# Exploring a nanobody interface with a head-tail adaptor protein

The target is a head-tail adaptor protein from Pseudomonadota: MTTRRGAGDLRHRYAFDKRVNVNDGYGNTKGGWEQQFNVRAGVIHLRGGEDVMAGRLSGRHTQVVFVRASSLTKQVSTDWRVRDVRSGEFVDGIWRGPTFNIRDITLTNDVAWLDFLVQSGGPD

The starting binder is a nanobody: DVQLVESGGGLVQAGGSLRLSCAASGFDFEFYPMYWGRQAPGKGREWVSGISHDGSYTYYADSVKGRFTISRDNAKNTLYLQMNNLKPEDTALYYCARPPGFISKDFYWGQGTQVTVSS

The predicted pose of the binder on its target:
Amino acid sequence: MTTRRGAGDLRHRYAFDKRVNVNDGYGNTKGGWEQQFNVRAGVIHLRGGEDVMAGRLSGRHTQVVFVRASSLTKQVSTDWRVRDVRSGEFVDGIWRGPTFNIRDITLTNDVAWLDFLVQSGGPD
Amino acid sequence: DVQLVESGGGLVQAGGSLRLSCAASGFDFEFYPMYWGRQAPGKGREWVSGISHDGSYTYYADSVKGRFTISRDNAKNTLYLQMNNLKPEDTALYYCARPPGFISKDFYWGQGTQVTVSS
């Protein structure tokens, strides 16, 4: 299977948000998000059956977001989320737009790229 | 060079347990998801289990759910498969594999370790 990864394929800008705990004003601790950075990214949409792990995440929209491997992007972990910065907006400090949870991360064979296996997260 | 070396196979009675290990070298193990697969005599290769690069997510074929546990120790570059309540149909050559990322088919895998389950 041939995949396209090059500088010209980085046609999106994705924000990477770290999961944090925030007080909800009622004495509860609940999950929240803090943007760590945004970078140029490419997107490859997966059809079922292309990757065994991708197929095991069925039931939600699954795709690969790829970026240049760097000391910055290598810090991402599987409890972060990603979002295309142009796919939504902040309303009263809350992101209104698609988000994707990171389910796995791999370097490519040439070690130039990081692939993020991501799945739609539903409403925050 | 990418190398994957499995160990821990053997002969065991039905209902018994084995723990397989896969020693990985030649690549930055912590940045790659890993799989276990198996091949019974005269049959095609079967995916058994997978684990995300950091161990946060694990996946199992229906035939082994509840009996097998995949794990990894990234500090030791080692992948594990704990196999409990073994059945004769689990008899196979077991191998670990590094999948080729999420959008490529260039697998790396080891030579395998034989598991034989007697009734």

The site centres on the target strand from R103 to L107. Around it lie a helix bearing V52, M53, R56 and L57, another bearing K74, and loops carrying D51, T78 and N109.

All structures and binding effects here come from computation, not experiment. Numbering is sequential along each chain and follows no antibody scheme. Each mutant is built on and compared with the reference, the best design so far.

## 1. F31V

Binder F31, in CDR1, rests against target K74 and L107, while its backbone hydrogen-bonds to T106 and L107. What does F31V do?

It is predicted to diminish binding sharply, and no reliable binding mode emerges. Valine is probably too short to replace the ring's hydrophobic contact.

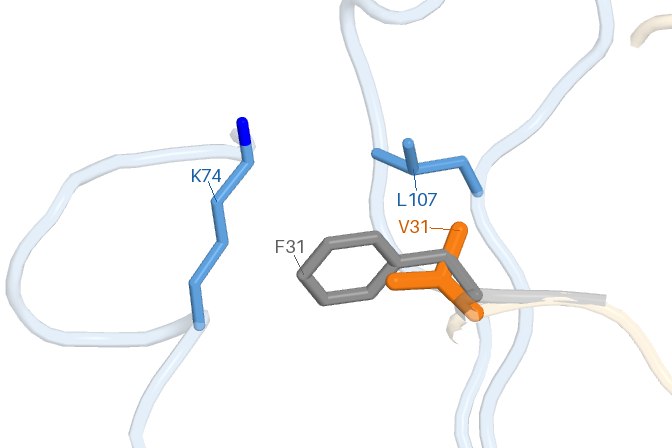
F31V, overlaid on the earlier design's pose near K74 and L107, with the old side chain gray, the new one orange and target residues blue. Each close-up shows one of several predicted models, with close polar atoms joined by dashes; some don't hold up in repeat predictions, and the text doesn't count them.

## 2. G50Y

Binder G50, in CDR2, only grazes target M53. What happens when G50Y adds a ring?

The substitution is predicted to be tolerated, with no clear gain, so the reference stands. The tyrosine meets target M53 and hydrogen-bonds to D104, but binder Y35 and Y57 each lose a hydrogen bond. Gains and losses may cancel.

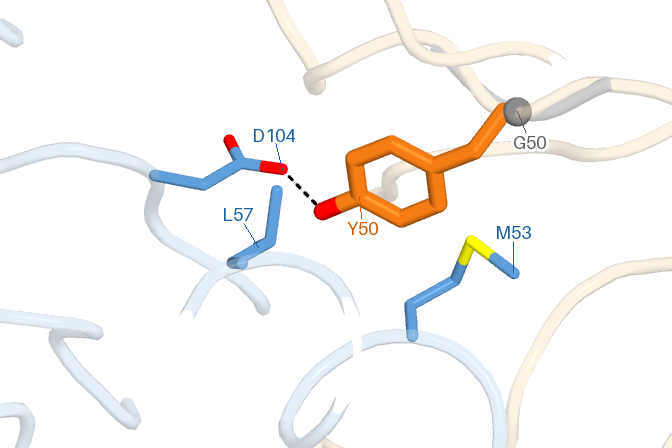
G50Y with target M53, L57 and D104.

## 3. D54G+Y57R

In CDR2, binder D54 hydrogen-bonds to target T78. Binder Y57 lies against target T78 and R103, hydrogen-bonding to the latter. How does D54G+Y57R fare?

It underperforms badly in silico and cannot be placed with confidence. Lost hydrogen bonds may contribute, but this mutant cannot separate the two substitutions.

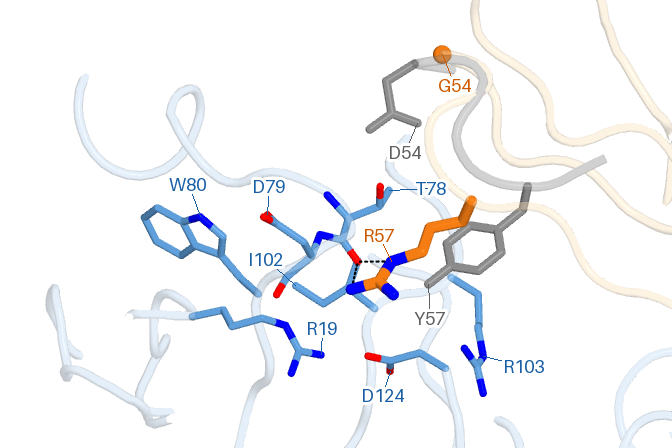
D54G+Y57R with target residues including T78 and R103.

## 4. S52D

Binder S52, in CDR2, sits against target D104. How does the site respond to S52D?

Predicted affinity falls steeply, leaving no dependable model of the complex. A larger, negative side chain probably crowds or repels the target's aspartate.

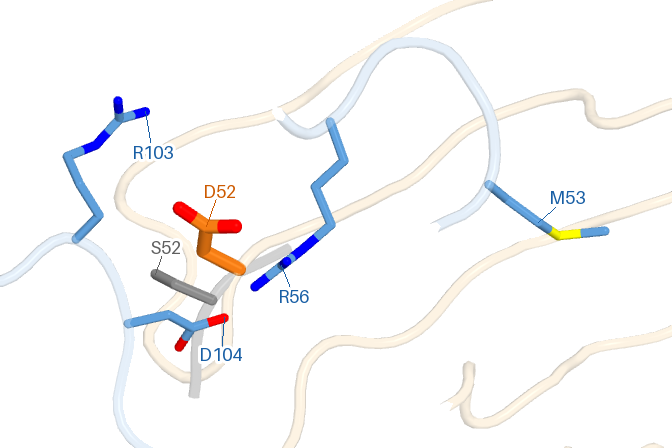
S52D with target M53, R56, R103 and D104.

## 5. Y32H

Binder Y32, in CDR1, leans on target L107. What follows from the smaller ring of Y32H?

This mutant is a better predicted binder and becomes the reference. Histidine only brushes target I105, T106 and L107, but binder D28 now reaches target L107, and binder F31 reaches target L114. The smaller ring may let its neighbours settle closer.

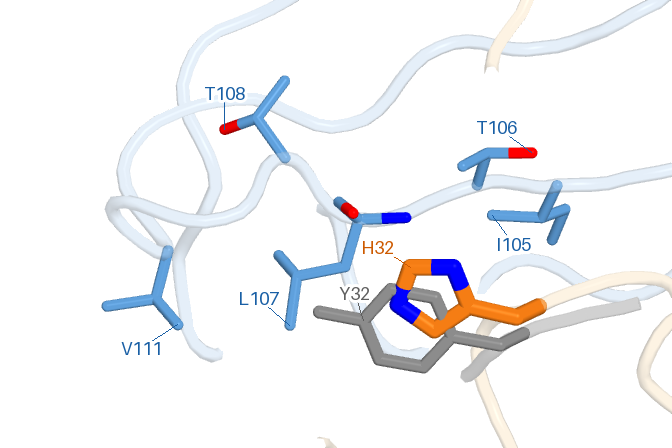
Y32H with target I105, T106 and L107.

## 6. S52V

Binder S52 now makes only glancing contact with target M53, R103 and D104. What about an uncharged replacement, S52V?

It is predicted to be severely damaging, and the binder's placement becomes uncertain. Since aspartate and valine both fare poorly, this position may need serine's small size or its hydroxyl.

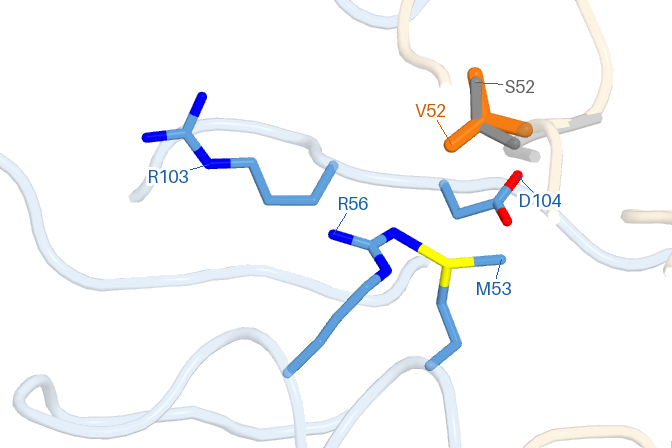
S52V with target M53, R56, R103 and D104.

## 7. D54G

Binder D54 still touches and hydrogen-bonds to target T78. What does D54G do alone?

Predicted affinity falls, with no convincing docked arrangement. Glycine has no side chain to offer the threonine and may also loosen CDR2, which could explain part of mutant 3's result.

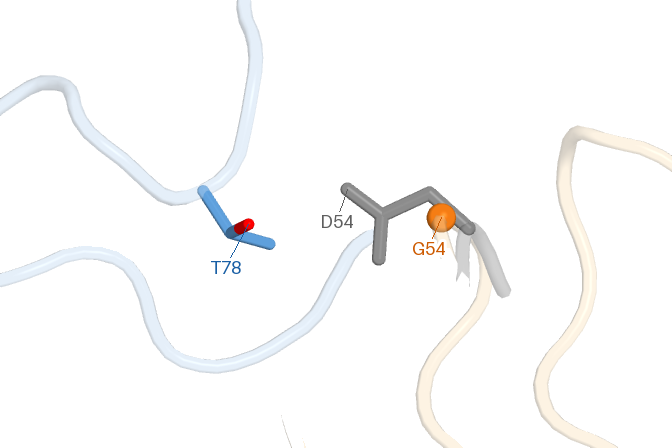
D54G with target T78.

## 8. Y57W

Binder Y57 lies along target R103 and hydrogen-bonds to it. How does another aromatic, in Y57W, compare?

The mutant is a far poorer predicted binder, without a trustworthy pose. Tryptophan's broad, rigid rings may not fit here.

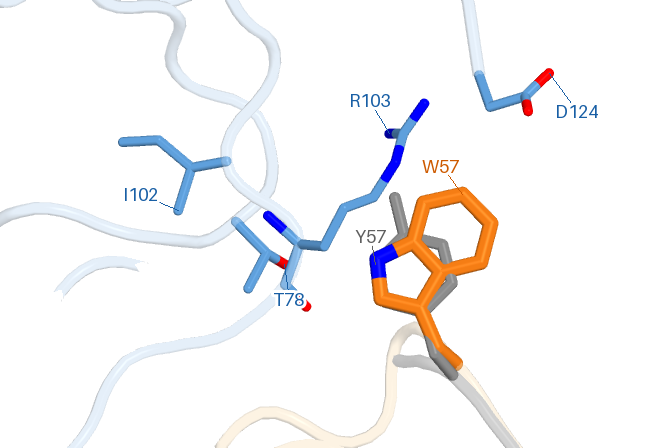
Y57W with target T78, I102, R103 and D124.

## 9. H53Y+Y57R

Binder H53, in CDR2, hydrogen-bonds to target D104 and the backbone of I105, while binder Y57 engages target R103. What comes of H53Y+Y57R?

The pair is predicted to diminish binding greatly, and its contacts cannot be assigned reliably. Tyrosine may be unable to reproduce histidine's hydrogen bonds, though neither substitution is isolated here.

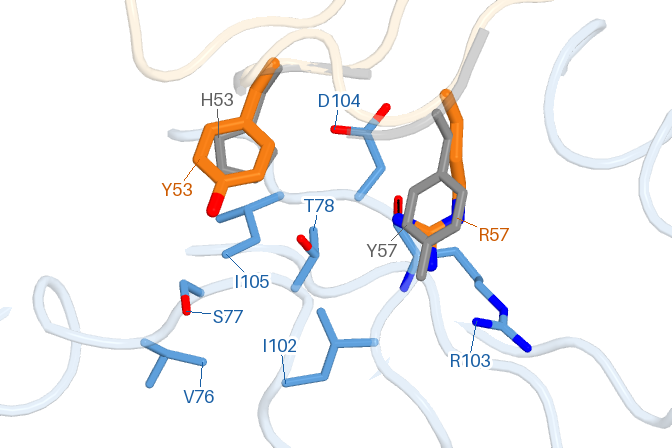
H53Y+Y57R with target T78, R103, D104 and I105.

## 10. S56D

Binder S56, in CDR2, hydrogen-bonds to target T78. What is the effect of S56D?

Predicted affinity falls a long way, and no clear binding mode remains. Aspartate normally cannot donate a side-chain hydrogen bond, and it may also repel binder D54.

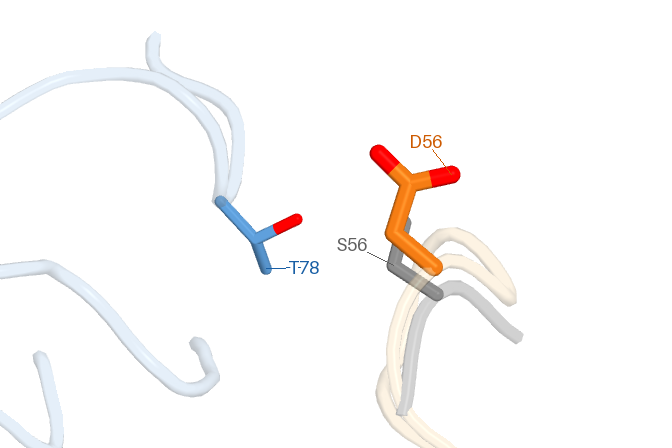
S56D with target T78.

## 11. Y59M

Binder Y59, in CDR2, covers M53, R56 and L57 on the target helix. How does Y59M perform?

It underperforms by a wide margin in silico, with its position on the target unresolved. A flexible chain probably covers this helix less well than a flat ring.

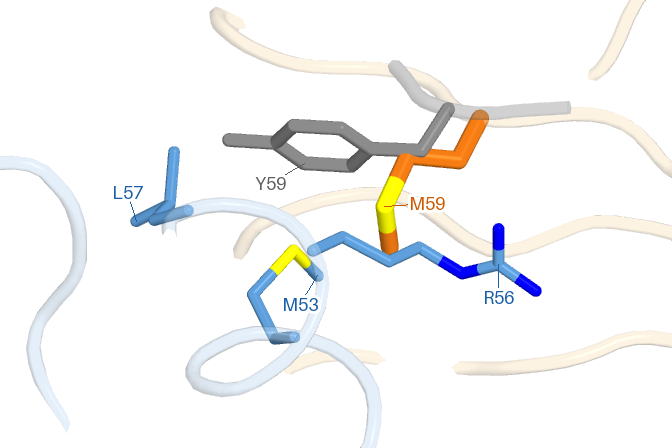
Y59M with target M53, R56 and L57.

## 12. D28E

Binder D28, in CDR1, touches target L107. What changes when D28E lengthens it by one carbon?

The substitution is predicted to boost binding and joins Y32H in the reference. Glutamate keeps the contact with target L107 and forms a salt bridge with K74. Its extra reach probably brings the opposite charges together.

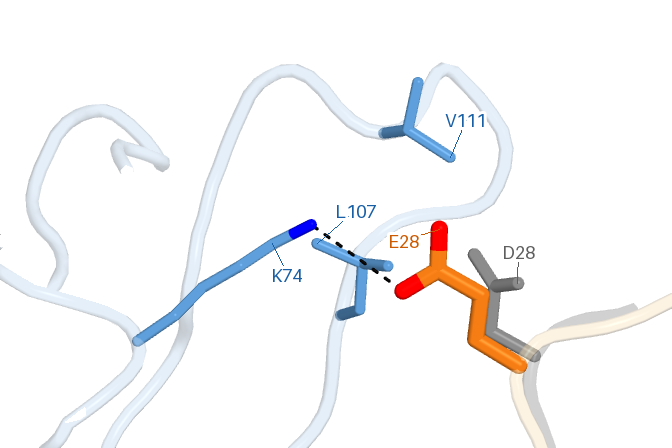
D28E with target K74, L107 and V111.

## 13. Y57R+P100L

Binder Y57 contacts target T78 and R103, whereas binder P100, in CDR3, has no lasting partner on the target. Where does Y57R+P100L lead?

The mutant outperforms the reference in silico, so both substitutions are carried forward. The arginine lies against target R103 despite their like charges, and the leucine just skims target N109. These contacts do not readily explain the gain.

Elsewhere, binder H32, P33 and W47 gain contacts with target L107, T106 and V52, respectively, while CDR3 loses some, so the interface may have shifted. Neither substitution can take sole credit, but arginine at binder position 57 is evidently acceptable in this setting.

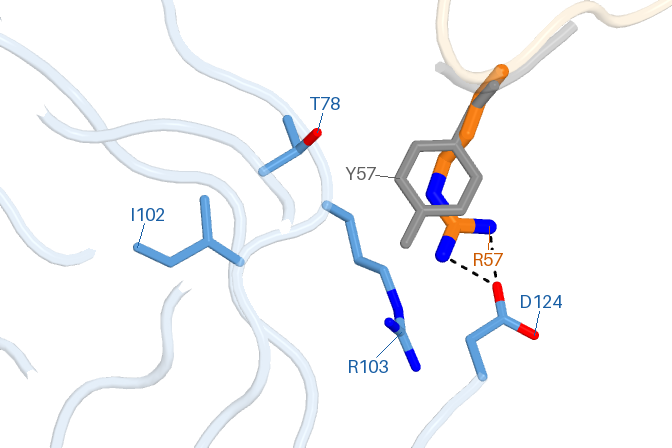
Y57R with target T78, I102, R103 and D124.

## 14. F102V

Binder F102, in CDR3, nestles among target A54, V64, D104, I105, T106, D115 and L117, and shares a backbone hydrogen bond with D51. What does F102V bring?

It is predicted to be highly damaging. Valine retains only target V64, D115 and L117, and the backbone bond disappears. The ring seems necessary to span the space between the target's helix and strands.

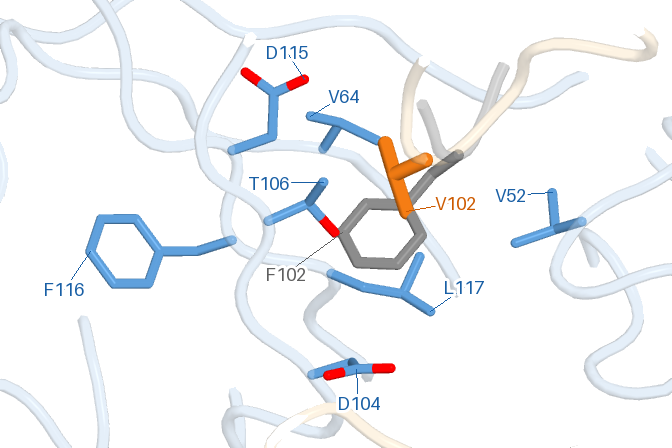
F102V with target V64, D104, T106, D115 and L117.

## 15. Y35F+Y59W

Binder Y35, in CDR1, touches target M53, and binder Y59 touches target M53 and L57. How does Y35F+Y59W turn out?

It is a much poorer predicted binder. The phenylalanine contacts target V52 and M53, while the tryptophan keeps L57 but trades M53 for R56. Binder P99, F102 and S104 all lose their hold on target D51. Altered packing along the helix may displace CDR3, although either substitution could be responsible.

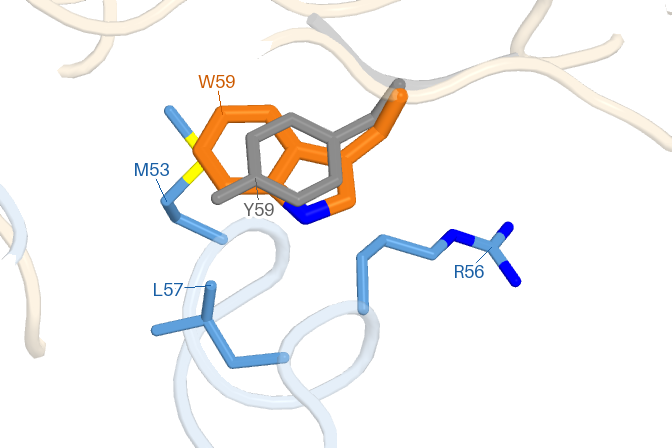
Y59W with target M53, R56 and L57.

## What this target wants

The best design carries D28E+Y32H+Y57R+P100L. It is a far better predicted binder than the starting nanobody, and its interface is modelled with moderate confidence.

Its sequence is: DVQLVESGGGLVQAGGSLRLSCAASGFEFEFHPMYWGRQAPGKGREWVSGISHDGSRTYYADSVKGRFTISRDNAKNTLYLQMNNLKPEDTALYYCARPLGFISKDFYWGQGTQVTVSS

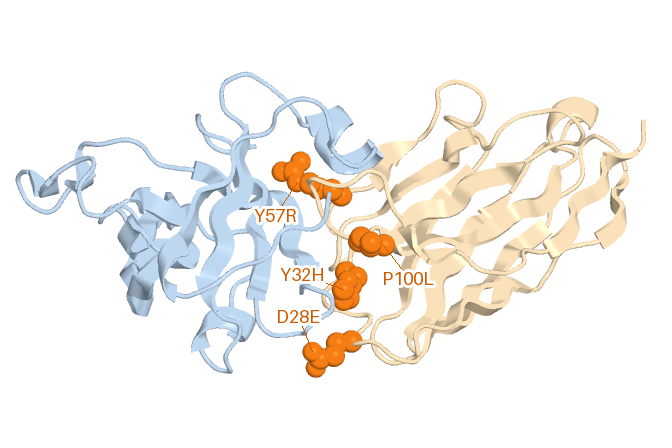
The final complex, with the target pale blue, the binder pale orange and the side chains of D28E+Y32H+Y57R+P100L as orange spheres.

The predictions favor aromatic rings at three binder positions: F31 against target K74 and L107, Y59 on the helix at target M53 and L57, and F102 beside target V64 and L117. In CDR2, they favor a small S52 next to target D104, with binder D54 and S56 hydrogen-bonding to target T78. The bonds from binder H53 to the central strand, and from the CDR3 backbone to target D51, also look worth preserving, though neither is tested in isolation.

Predicted gains come from an acid at binder position 28 long enough to reach target K74, the smaller histidine ring at 32, and Y57R+P100L taken together. In the binder, the predictions argue against valine at 31 or 102, methionine at 59, aspartate or valine at 52, glycine at 54, aspartate at 56 and tryptophan at 57, as well as the pairs H53Y+Y57R and Y35F+Y59W.